# Editing a Minibinder Against a PNKP Phosphatase Domain

The surface this minibinder covers combines a hydrophobic patch, where a strand meets a helix, with loops that carry aromatic rings and charged side chains. It belongs to a polynucleotide kinase (PNKP) phosphatase domain-containing protein.

Target sequence: MTTSTAVIVDVDGTLCDVTTALHHLTGPRRNFHAFHEATAQCPPNPHVLDWCHQRHAEGHTVIVVTARKYQHETLTVDWLDRHMPVPYVGPLMRGDFDDRNDNLVKRAILRIITGEMGYRVVAAIDDRPRVIALWRSLDIPTTVVYRHDWPASGENYDPTDIPGAST

Starting binder, 79 residues: MEATVEEARELSEAWRRYMDHILENIFKIGRKFAKEKKGLDLSLAEAKKLIFSGEAAPEFVEFLKKQEIPSYTPRRRRR

The two are predicted to dock like this:
Amino acid sequence: MTTSTAVIVDVDGTLCDVTTALHHLTGPRRNFHAFHEATAQCPPNPHVLDWCHQRHAEGHTVIVVTARKYQHETLTVDWLDRHMPVPYVGPLMRGDFDDRNDNLVKRAILRIITGEMGYRVVAAIDDRPRVIALWRSLDIPTTVVYRHDWPASGENYDPTDIPGAST
Amino acid sequence: MEATVEEARELSEAWRRYMDHILENIFKIGRKFAKEKKGLDLSLAEAKKLIFSGEAAPEFVEFLKKQEIPSYTPRRRRR
């Protein structure tokens, strides 16, 4: 049996078009609880659903990896079950007391995916510049969902970190 | 299709067990924190409430960084 292949897909800003919920995260009064509650009503990005469908048709396991804390697992599963067009593993989520930046959390999750789960990760899709840069530094081809409305207060956003930027 | 769905379900459940295992150990560490740093003999439920309340959060997070959580990772089942 050859090594099983997988792809990684992000939720917020990638699968889930969080545009209408983002106001909860802007400014000095960030409210992550209200943000996550509002995402339950957010639509999917159709192009990301198509991407997942195509990767699954190519024989890859679709793995949902999110920086959302595990306490939001039920809301996240309910949303994914309504919208994901293919079987998926996950969501593989951040621990409730893990305060690392999103890219570091996802690096730790990747280590489990490629280690004990035994997958070779052949592609990813994400909207966060630091996560995209992480995947690409590990030779994982990464499709970018472009967003210029990322909240500055919660992220180390740098426009030059958007896909294809080299440092 | 049905086999693919079942494999995905099994791995997703394994991740959930992994997260619950980590949480269970964090709550036990919360009891240790309460006893060592606050002089309190809390139940597991009381320690859970304390660490989620946020009142001790910065000190607890620093305490937690010094602890070892048992190594355990979810794996894909092999037949």
């Amino acid at each position: 049996m050859t090594t099983s292949t997988a792809v990684i897909v992000d939720v917020d800003g990638t699968l889930c078009d969080v545009t209408t919920a983002l106001h909860h995260l802007t400014g000095p009064r960030r409210n992550f609880h209200a943000f996550h509650e509002a995402t339950a009503q957010c639509p999917p990005n159709p192009h990301v659903l198509d991407w997942c469908h195509q990767r699954h048709a190519e024989g890859h396991t679709v793995i949902v990896v999110t920086a959302r804390k595990y306490q939001h697992e039920t809301l996240t599963v309910d949303w994914l079950d309504r919208h994901m067009p293919v079987p998926y593993v996950g969501p593989l989520m951040r621990g409730d007391f893990d305060d690392r930046n999103d890219n570091l959390v996802k690096r730790a999750i990747l280590r489990i995916i490629t280690g004990e789960m035994g997958y070779r990760v052949v592609a990813a899709i994400d909207d966060r510049p630091r996560v995209i840069a992480l995947w690409r530094s590990l030779d994982i081809p990464t499709t970018v969902v472009y967003r210029h409305d990322w909240p500055a207060s919660g992220e180390n956003y740098d426009p030059t970190d958007i896909p294809g930027a080299s440092t | 299709m049905e086999a693919t769905v079942e494999e995905a379900r099994e791995l997703s459940e394994a991740w959930r067990r992994y997260m619950d295992h980590i949480l269970e150990n964090i709550f036990k560490i919360g009891r240790k924190f309460a006893k060592e740093k606050k002089g309190l003999d809390l139940s597991l439920a009381e320690a859970k409430k304390l660490i989620f309340s946020g009142e001790a959060a910065p000190e607890f997070v620093e305490f937690l960084k010094k602890q070892e959580i048992p190594s355990y990772t979810p794996r894909r089942r092999r037949r």

Each trial makes one edit to the reference, the best design so far. All structures and binding changes here come from computational prediction, and none is measured.

## Trial 1: Leucine 23 to phenylalanine

Problem: Leu23, on the binder's first helix, rests against the target's Tyr70 and Phe97. How does phenylalanine fare beside these rings?

Solution: It ranks far worse, and the model cannot place the binder with confidence. The larger, stiffer side chain may not fit the space that leucine occupies. Leu23 stays.

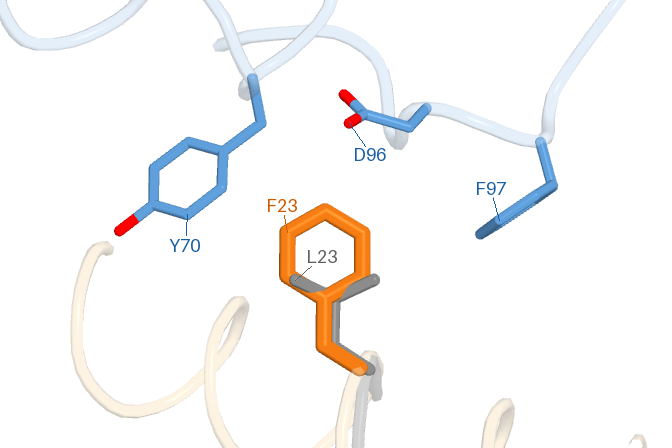
Leucine 23 to phenylalanine, with the old side chain in gray, the new one in orange, and target residues Tyr70, Asp96 and Phe97 in blue. Here and below, any dashes link polar atoms that lie close in one sampled model; the text goes by what most predictions agree on, which may be fewer bonds.

## Trial 2: Arginine 75 to phenylalanine

Problem: Arg75, in the binder's tail, only grazes the target's Glu116. What happens when phenylalanine replaces it?

Solution: The modelled interaction gets stronger, and this variant becomes the reference. Phe75 lies against the target's Ile112, Glu116 and Met117, probably covering nonpolar surface that arginine leaves open. The binder also shifts, and among other changes its Leu23 reaches the target's Asp96 and its Arg77 hydrogen-bonds to the target's Ser4.

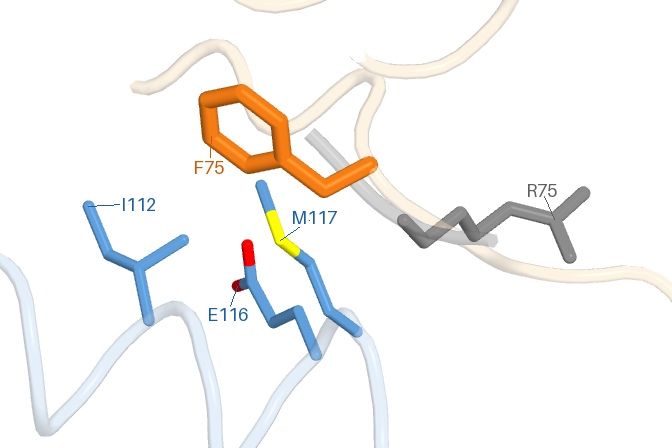
Arginine 75 to phenylalanine, beside the target's Ile112, Glu116 and Met117.

## Trial 3: Tryptophan 15 to valine

Problem: Trp15, on the first helix, contacts the target's Leu92, Ile109 and Ile112 and hydrogen-bonds to the backbone of Met93. Can valine fill this role?

Solution: The variant falls far behind in the prediction, with no reliable bound arrangement. Valine is hydrophobic but probably too short to span the patch as an aromatic ring does. The reference keeps Trp15.

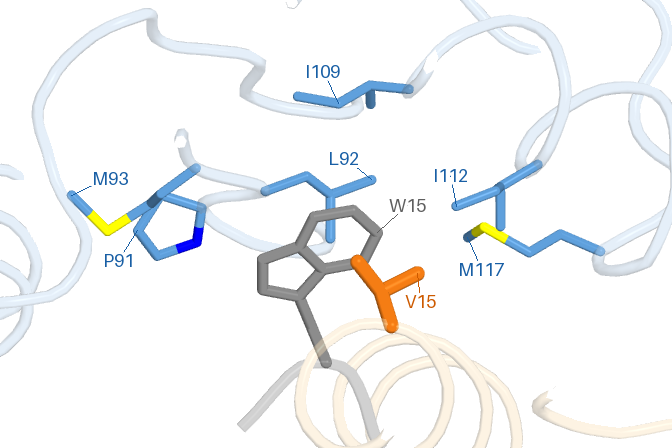
Tryptophan 15 to valine, among target residues including Leu92, Met93, Ile109 and Ile112.

## Trial 4: Isoleucine 26 to valine

Problem: Further along the first helix, Ile26 touches the target's Phe97. Does trimming it to valine matter?

Solution: The ranking is about the same, so Ile26 stays. Valine still reaches Phe97, suggesting that the extra carbon contributes little.

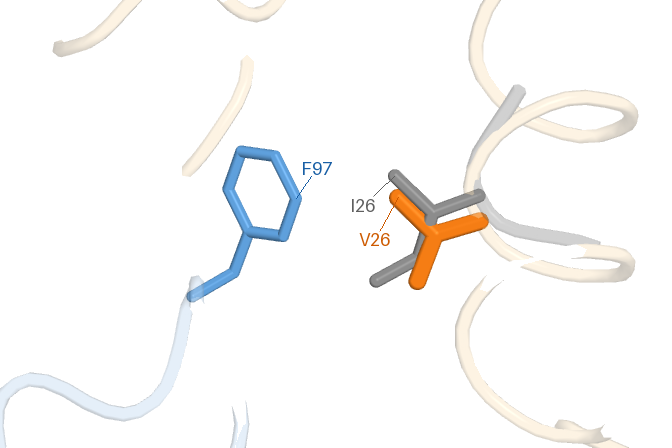
Isoleucine 26 to valine, next to the target's Phe97.

## Trial 5: Methionine 1 to isoleucine

Problem: Met1, at the binder's tip, brushes the target's His56. What does isoleucine do here?

Solution: The prediction hardly moves, and the reference stands. Ile1 makes no consistent contact with the target, but there seems to be little to lose.

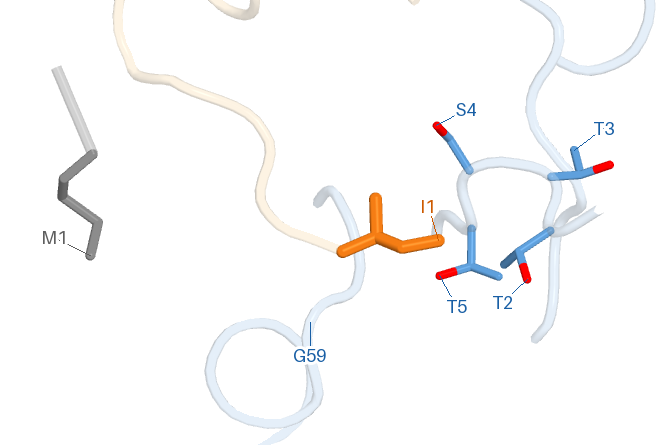
Methionine 1 to isoleucine, with the old binder laid onto the new pose near the target's Thr2, Thr3, Ser4, Thr5 and Gly59.

## Trial 6: Arginine 16 to tryptophan

Problem: Arg16, on the first helix, forms a salt bridge with the target's Glu73, while its backbone hydrogen-bonds to the target's Tyr70. How does tryptophan compare?

Solution: By the model, the variant is far less likely to bind, and its placement is uncertain. Tryptophan cannot pair with a negative charge as arginine does, and its bulk may also crowd the interface. Arg16 remains.

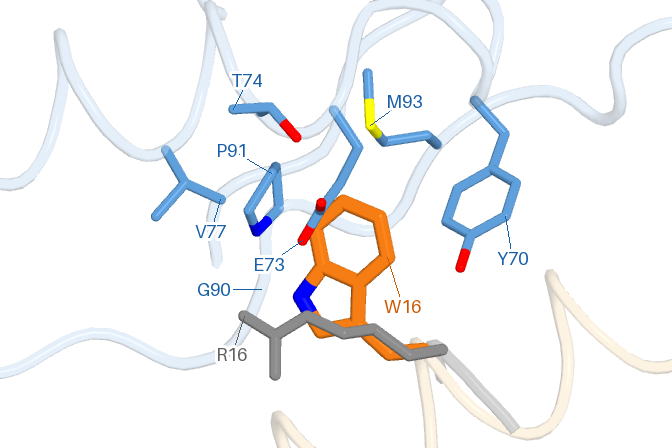
Arginine 16 to tryptophan, laid onto the earlier pose near target residues including Tyr70, Glu73 and Val77.

## Trial 7: Serine 12 to aspartate

Problem: Ser12, on the first helix, sits against the target's Gly90 and hydrogen-bonds to its backbone. What follows from a change to aspartate?

Solution: The edit is expected to hurt badly and is dropped. Asp12 keeps both interactions, but the binder's Trp15 and Arg16 lose their hydrogen bonds to the target's Met93 and Tyr70, and its Asp20 stops packing against Tyr70. A larger, charged group so close to the target's backbone may unsettle the helix's fit.

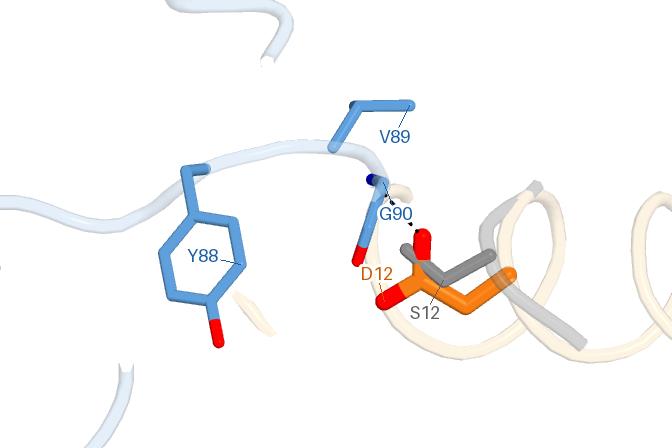
Serine 12 to aspartate, beside the target's Tyr88, Val89 and Gly90.

## Trial 8: Arginine 76 to alanine

Problem: Arg76, in the tail, has no lasting contact with the target. What if it shrinks to alanine?

Solution: The two designs rank about level, and Arg76 stays. Alanine only skims the target's Glu116, apparently too lightly to matter.

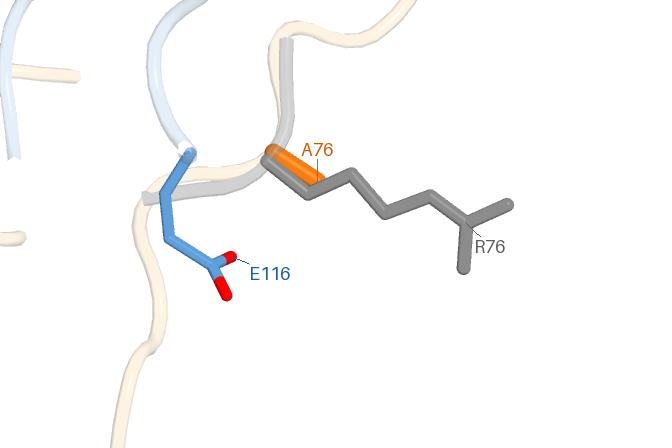
Arginine 76 to alanine, near the target's Glu116.

## Trial 9: Arginine 76 to tyrosine

Problem: The same unengaged Arg76 sits next to the binder's Phe75. How does tyrosine, a second ring, fare there?

Solution: Predicted binding is essentially unchanged, as is the reference. Tyr76 finds no steady partner, so this position probably lies outside the working interface.

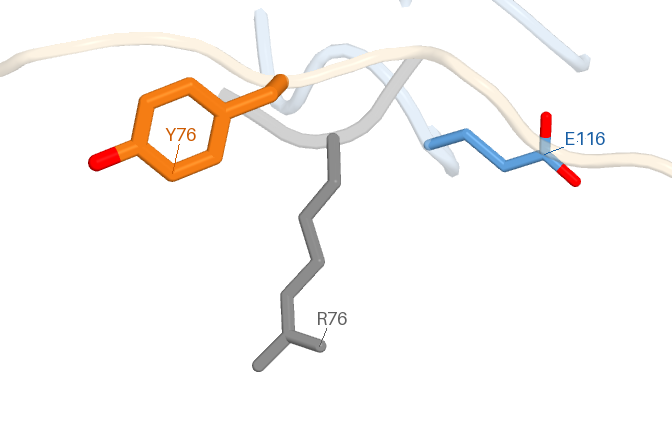
Arginine 76 to tyrosine, with the target's Glu116.

## Trial 10: Valine 5 to leucine

Problem: Val5, early in the first helix, leans on the target's Pro87. Does the longer leucine change anything?

Solution: The variant comes out roughly even in the prediction, and Val5 stays. Leucine makes only glancing contact with Pro87, which suggests that close packing matters little here.

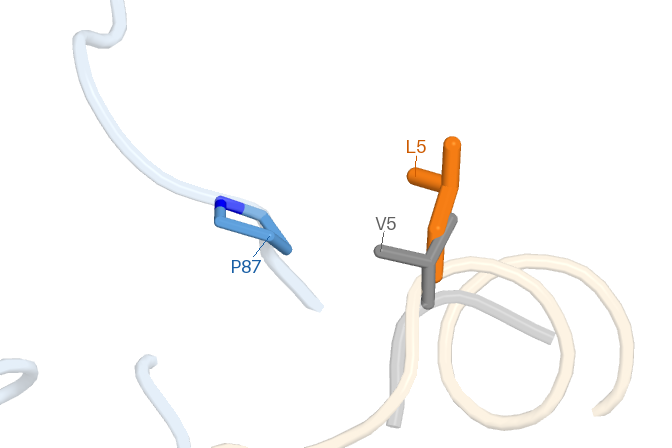
Valine 5 to leucine, beside the target's Pro87.

## Trial 11: Tryptophan 15 to glutamate

Problem: The binder's Trp15 covers the target's Leu92, Ile109 and Ile112 and bonds to the Met93 backbone. What does glutamate do in its place?

Solution: The modelled interaction gets much weaker, and no trustworthy pose emerges. The likely cause is losing the ring while bringing a charge onto a hydrophobic patch. Trp15 is retained.

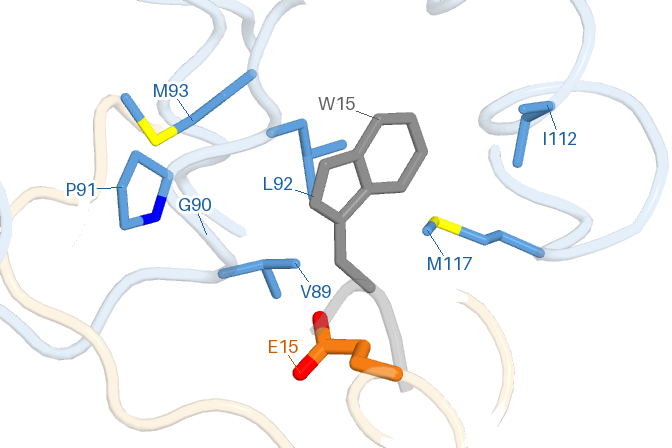
Tryptophan 15 to glutamate, laid onto the earlier pose near target residues including Leu92, Met93 and Ile112.

## Trial 12: Phenylalanine 52 to tyrosine

Problem: Phe52, on the binder's second helix, meets the target's Phe97. What is the effect of tyrosine, which adds a hydroxyl?

Solution: It comes out ahead in the prediction and joins the reference. Tyr52 keeps the Phe97 contact and also touches and hydrogen-bonds to the target's Asp96. That added bond plausibly explains the gain, even though the binder's Trp15 loses its bond to the target's Met93.

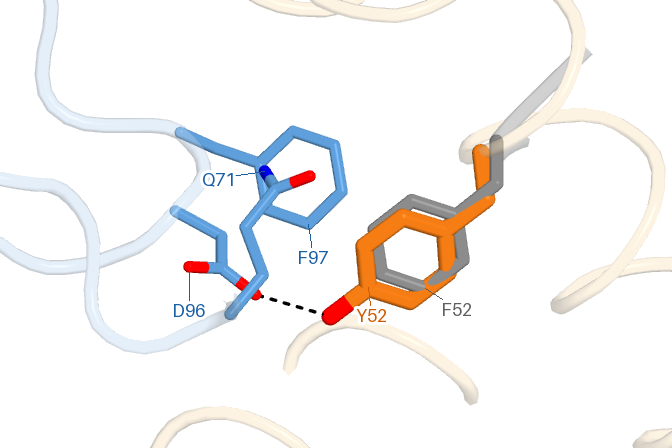
Phenylalanine 52 to tyrosine, with the target's Gln71, Asp96 and Phe97.

## Trial 13: Valine 5 to leucine, alongside Tyr52

Problem: The binder's Val5 still rests on the target's Pro87. Does leucine behave differently in the updated reference?

Solution: Again it ranks about the same, and Val5 stays. This time leucine does pack against Pro87, so either side chain appears adequate.

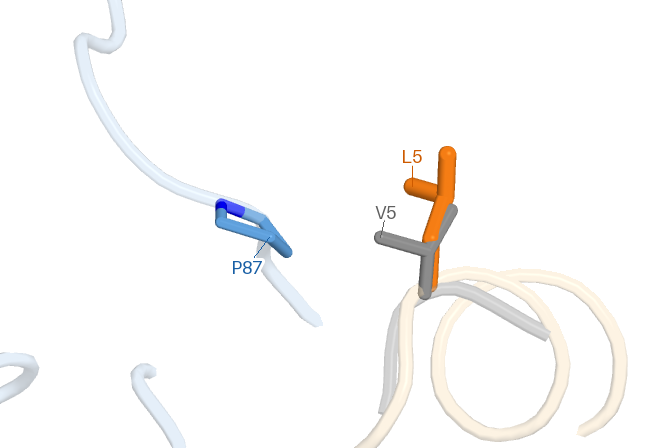
Valine 5 to leucine, next to the target's Pro87.

## Trial 14: Aspartate 20 to tyrosine

Problem: Asp20, on the first helix, touches and hydrogen-bonds to the target's Tyr70. What happens if it becomes tyrosine too?

Solution: The edit is expected to make little difference and is not kept. Tyr20 contacts Tyr70 without the hydrogen bond, while the target's Phe97 trades contact with the binder's Leu23 for its Val61. Gains and losses may cancel.

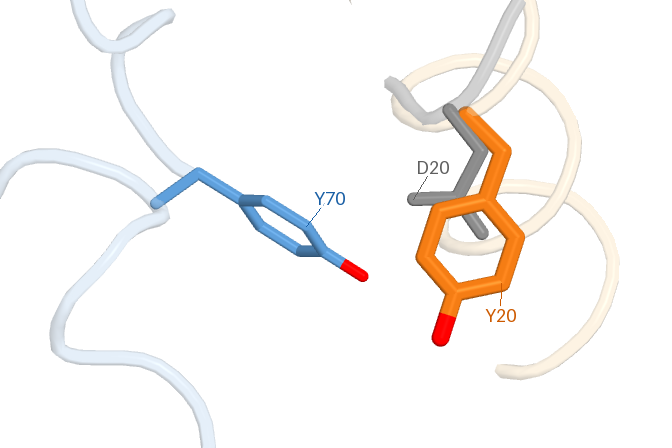
Aspartate 20 to tyrosine, beside the target's Tyr70.

## Trial 15: Glutamate 7 to aspartate

Problem: Glu7, on the first helix, just reaches the target's Tyr119. How does the shorter aspartate do?

Solution: The ranking holds about steady, and Glu7 remains. Asp7 has no persistent target contact, and the binder's Arg77 stops packing against the target's Met117. Neither loss seems important.

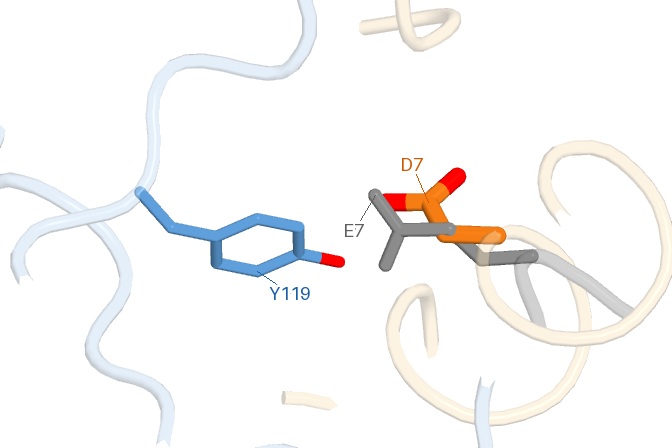
Glutamate 7 to aspartate, near the target's Tyr119.

## Trial 16: Tryptophan 15 to tyrosine

Problem: The binder's Trp15 now contacts the target's Leu92, Ile109 and Ile112. Can tyrosine stand in?

Solution: The prediction is close to a tie, so Trp15 stays. Tyr15 settles against the target's Leu92 and Met93 and hydrogen-bonds to the Met93 backbone. Together with valine and glutamate, this suggests that the position needs a large ring, though not necessarily tryptophan's.

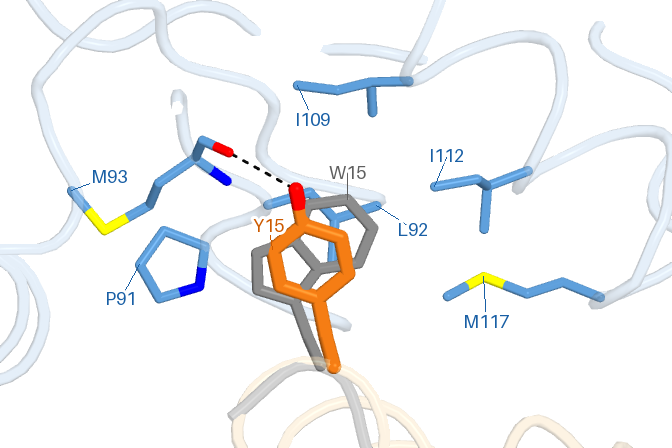
Tryptophan 15 to tyrosine, among target residues including Leu92, Met93, Ile109 and Ile112.

## Trial 17: Alanine 57 to arginine

Problem: Ala57, on the binder's third helix, makes no regular contact with the target. What does a long, positive arginine do here?

Solution: The variant ranks better and becomes the reference. On the target, Arg57 forms a salt bridge with Asp99, hydrogen-bonds to the Asp96 backbone and lies against Phe97. These contacts presumably outweigh repulsion from the target's nearby Lys69.

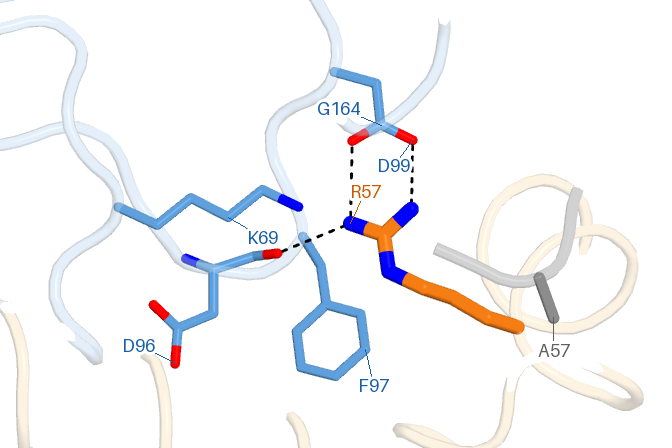
Alanine 57 to arginine, with target residues including Lys69, Asp96, Phe97 and Asp99.

## The resulting design

The best design carries arginine 75 to phenylalanine, phenylalanine 52 to tyrosine and alanine 57 to arginine. It ranks far better than the start, and its interface is predicted with confidence.

Final sequence: MEATVEEARELSEAWRRYMDHILENIFKIGRKFAKEKKGLDLSLAEAKKLIYSGEARPEFVEFLKKQEIPSYTPFRRRR

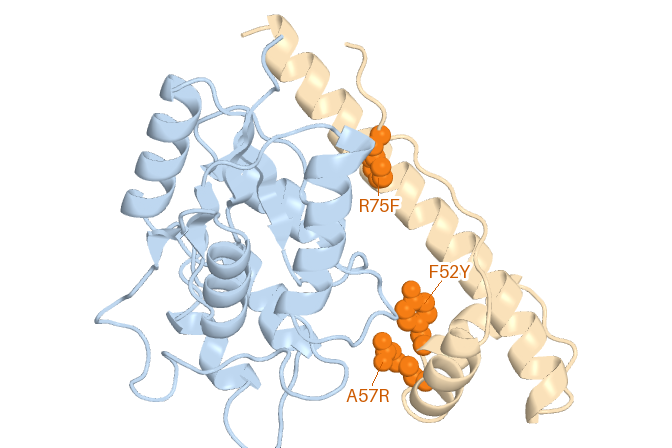
The final complex, with the target in pale blue, the binder in pale orange and the side chains that differ from the start as orange spheres.

## What this target wants from a binder

The predictions favor aromatic cover for the target's hydrophobic patch: tryptophan or tyrosine at binder position 15, against Leu92, and phenylalanine at 75, against Ile112 and Met117. Around the target's Phe97, they favor side chains that combine packing with polar bonds, namely tyrosine at 52 for Asp96 and arginine at 57 for Asp99.

Along the binder's first helix, the model prefers a small serine at 12, leucine at 23 and arginine at 16, opposite the target's Glu73. The substitutions to avoid are aspartate at 12, valine or glutamate at 15, tryptophan at 16 and phenylalanine at 23. Binder positions 1, 5, 7, 20, 26 and 76 accept the edits tried with little predicted effect.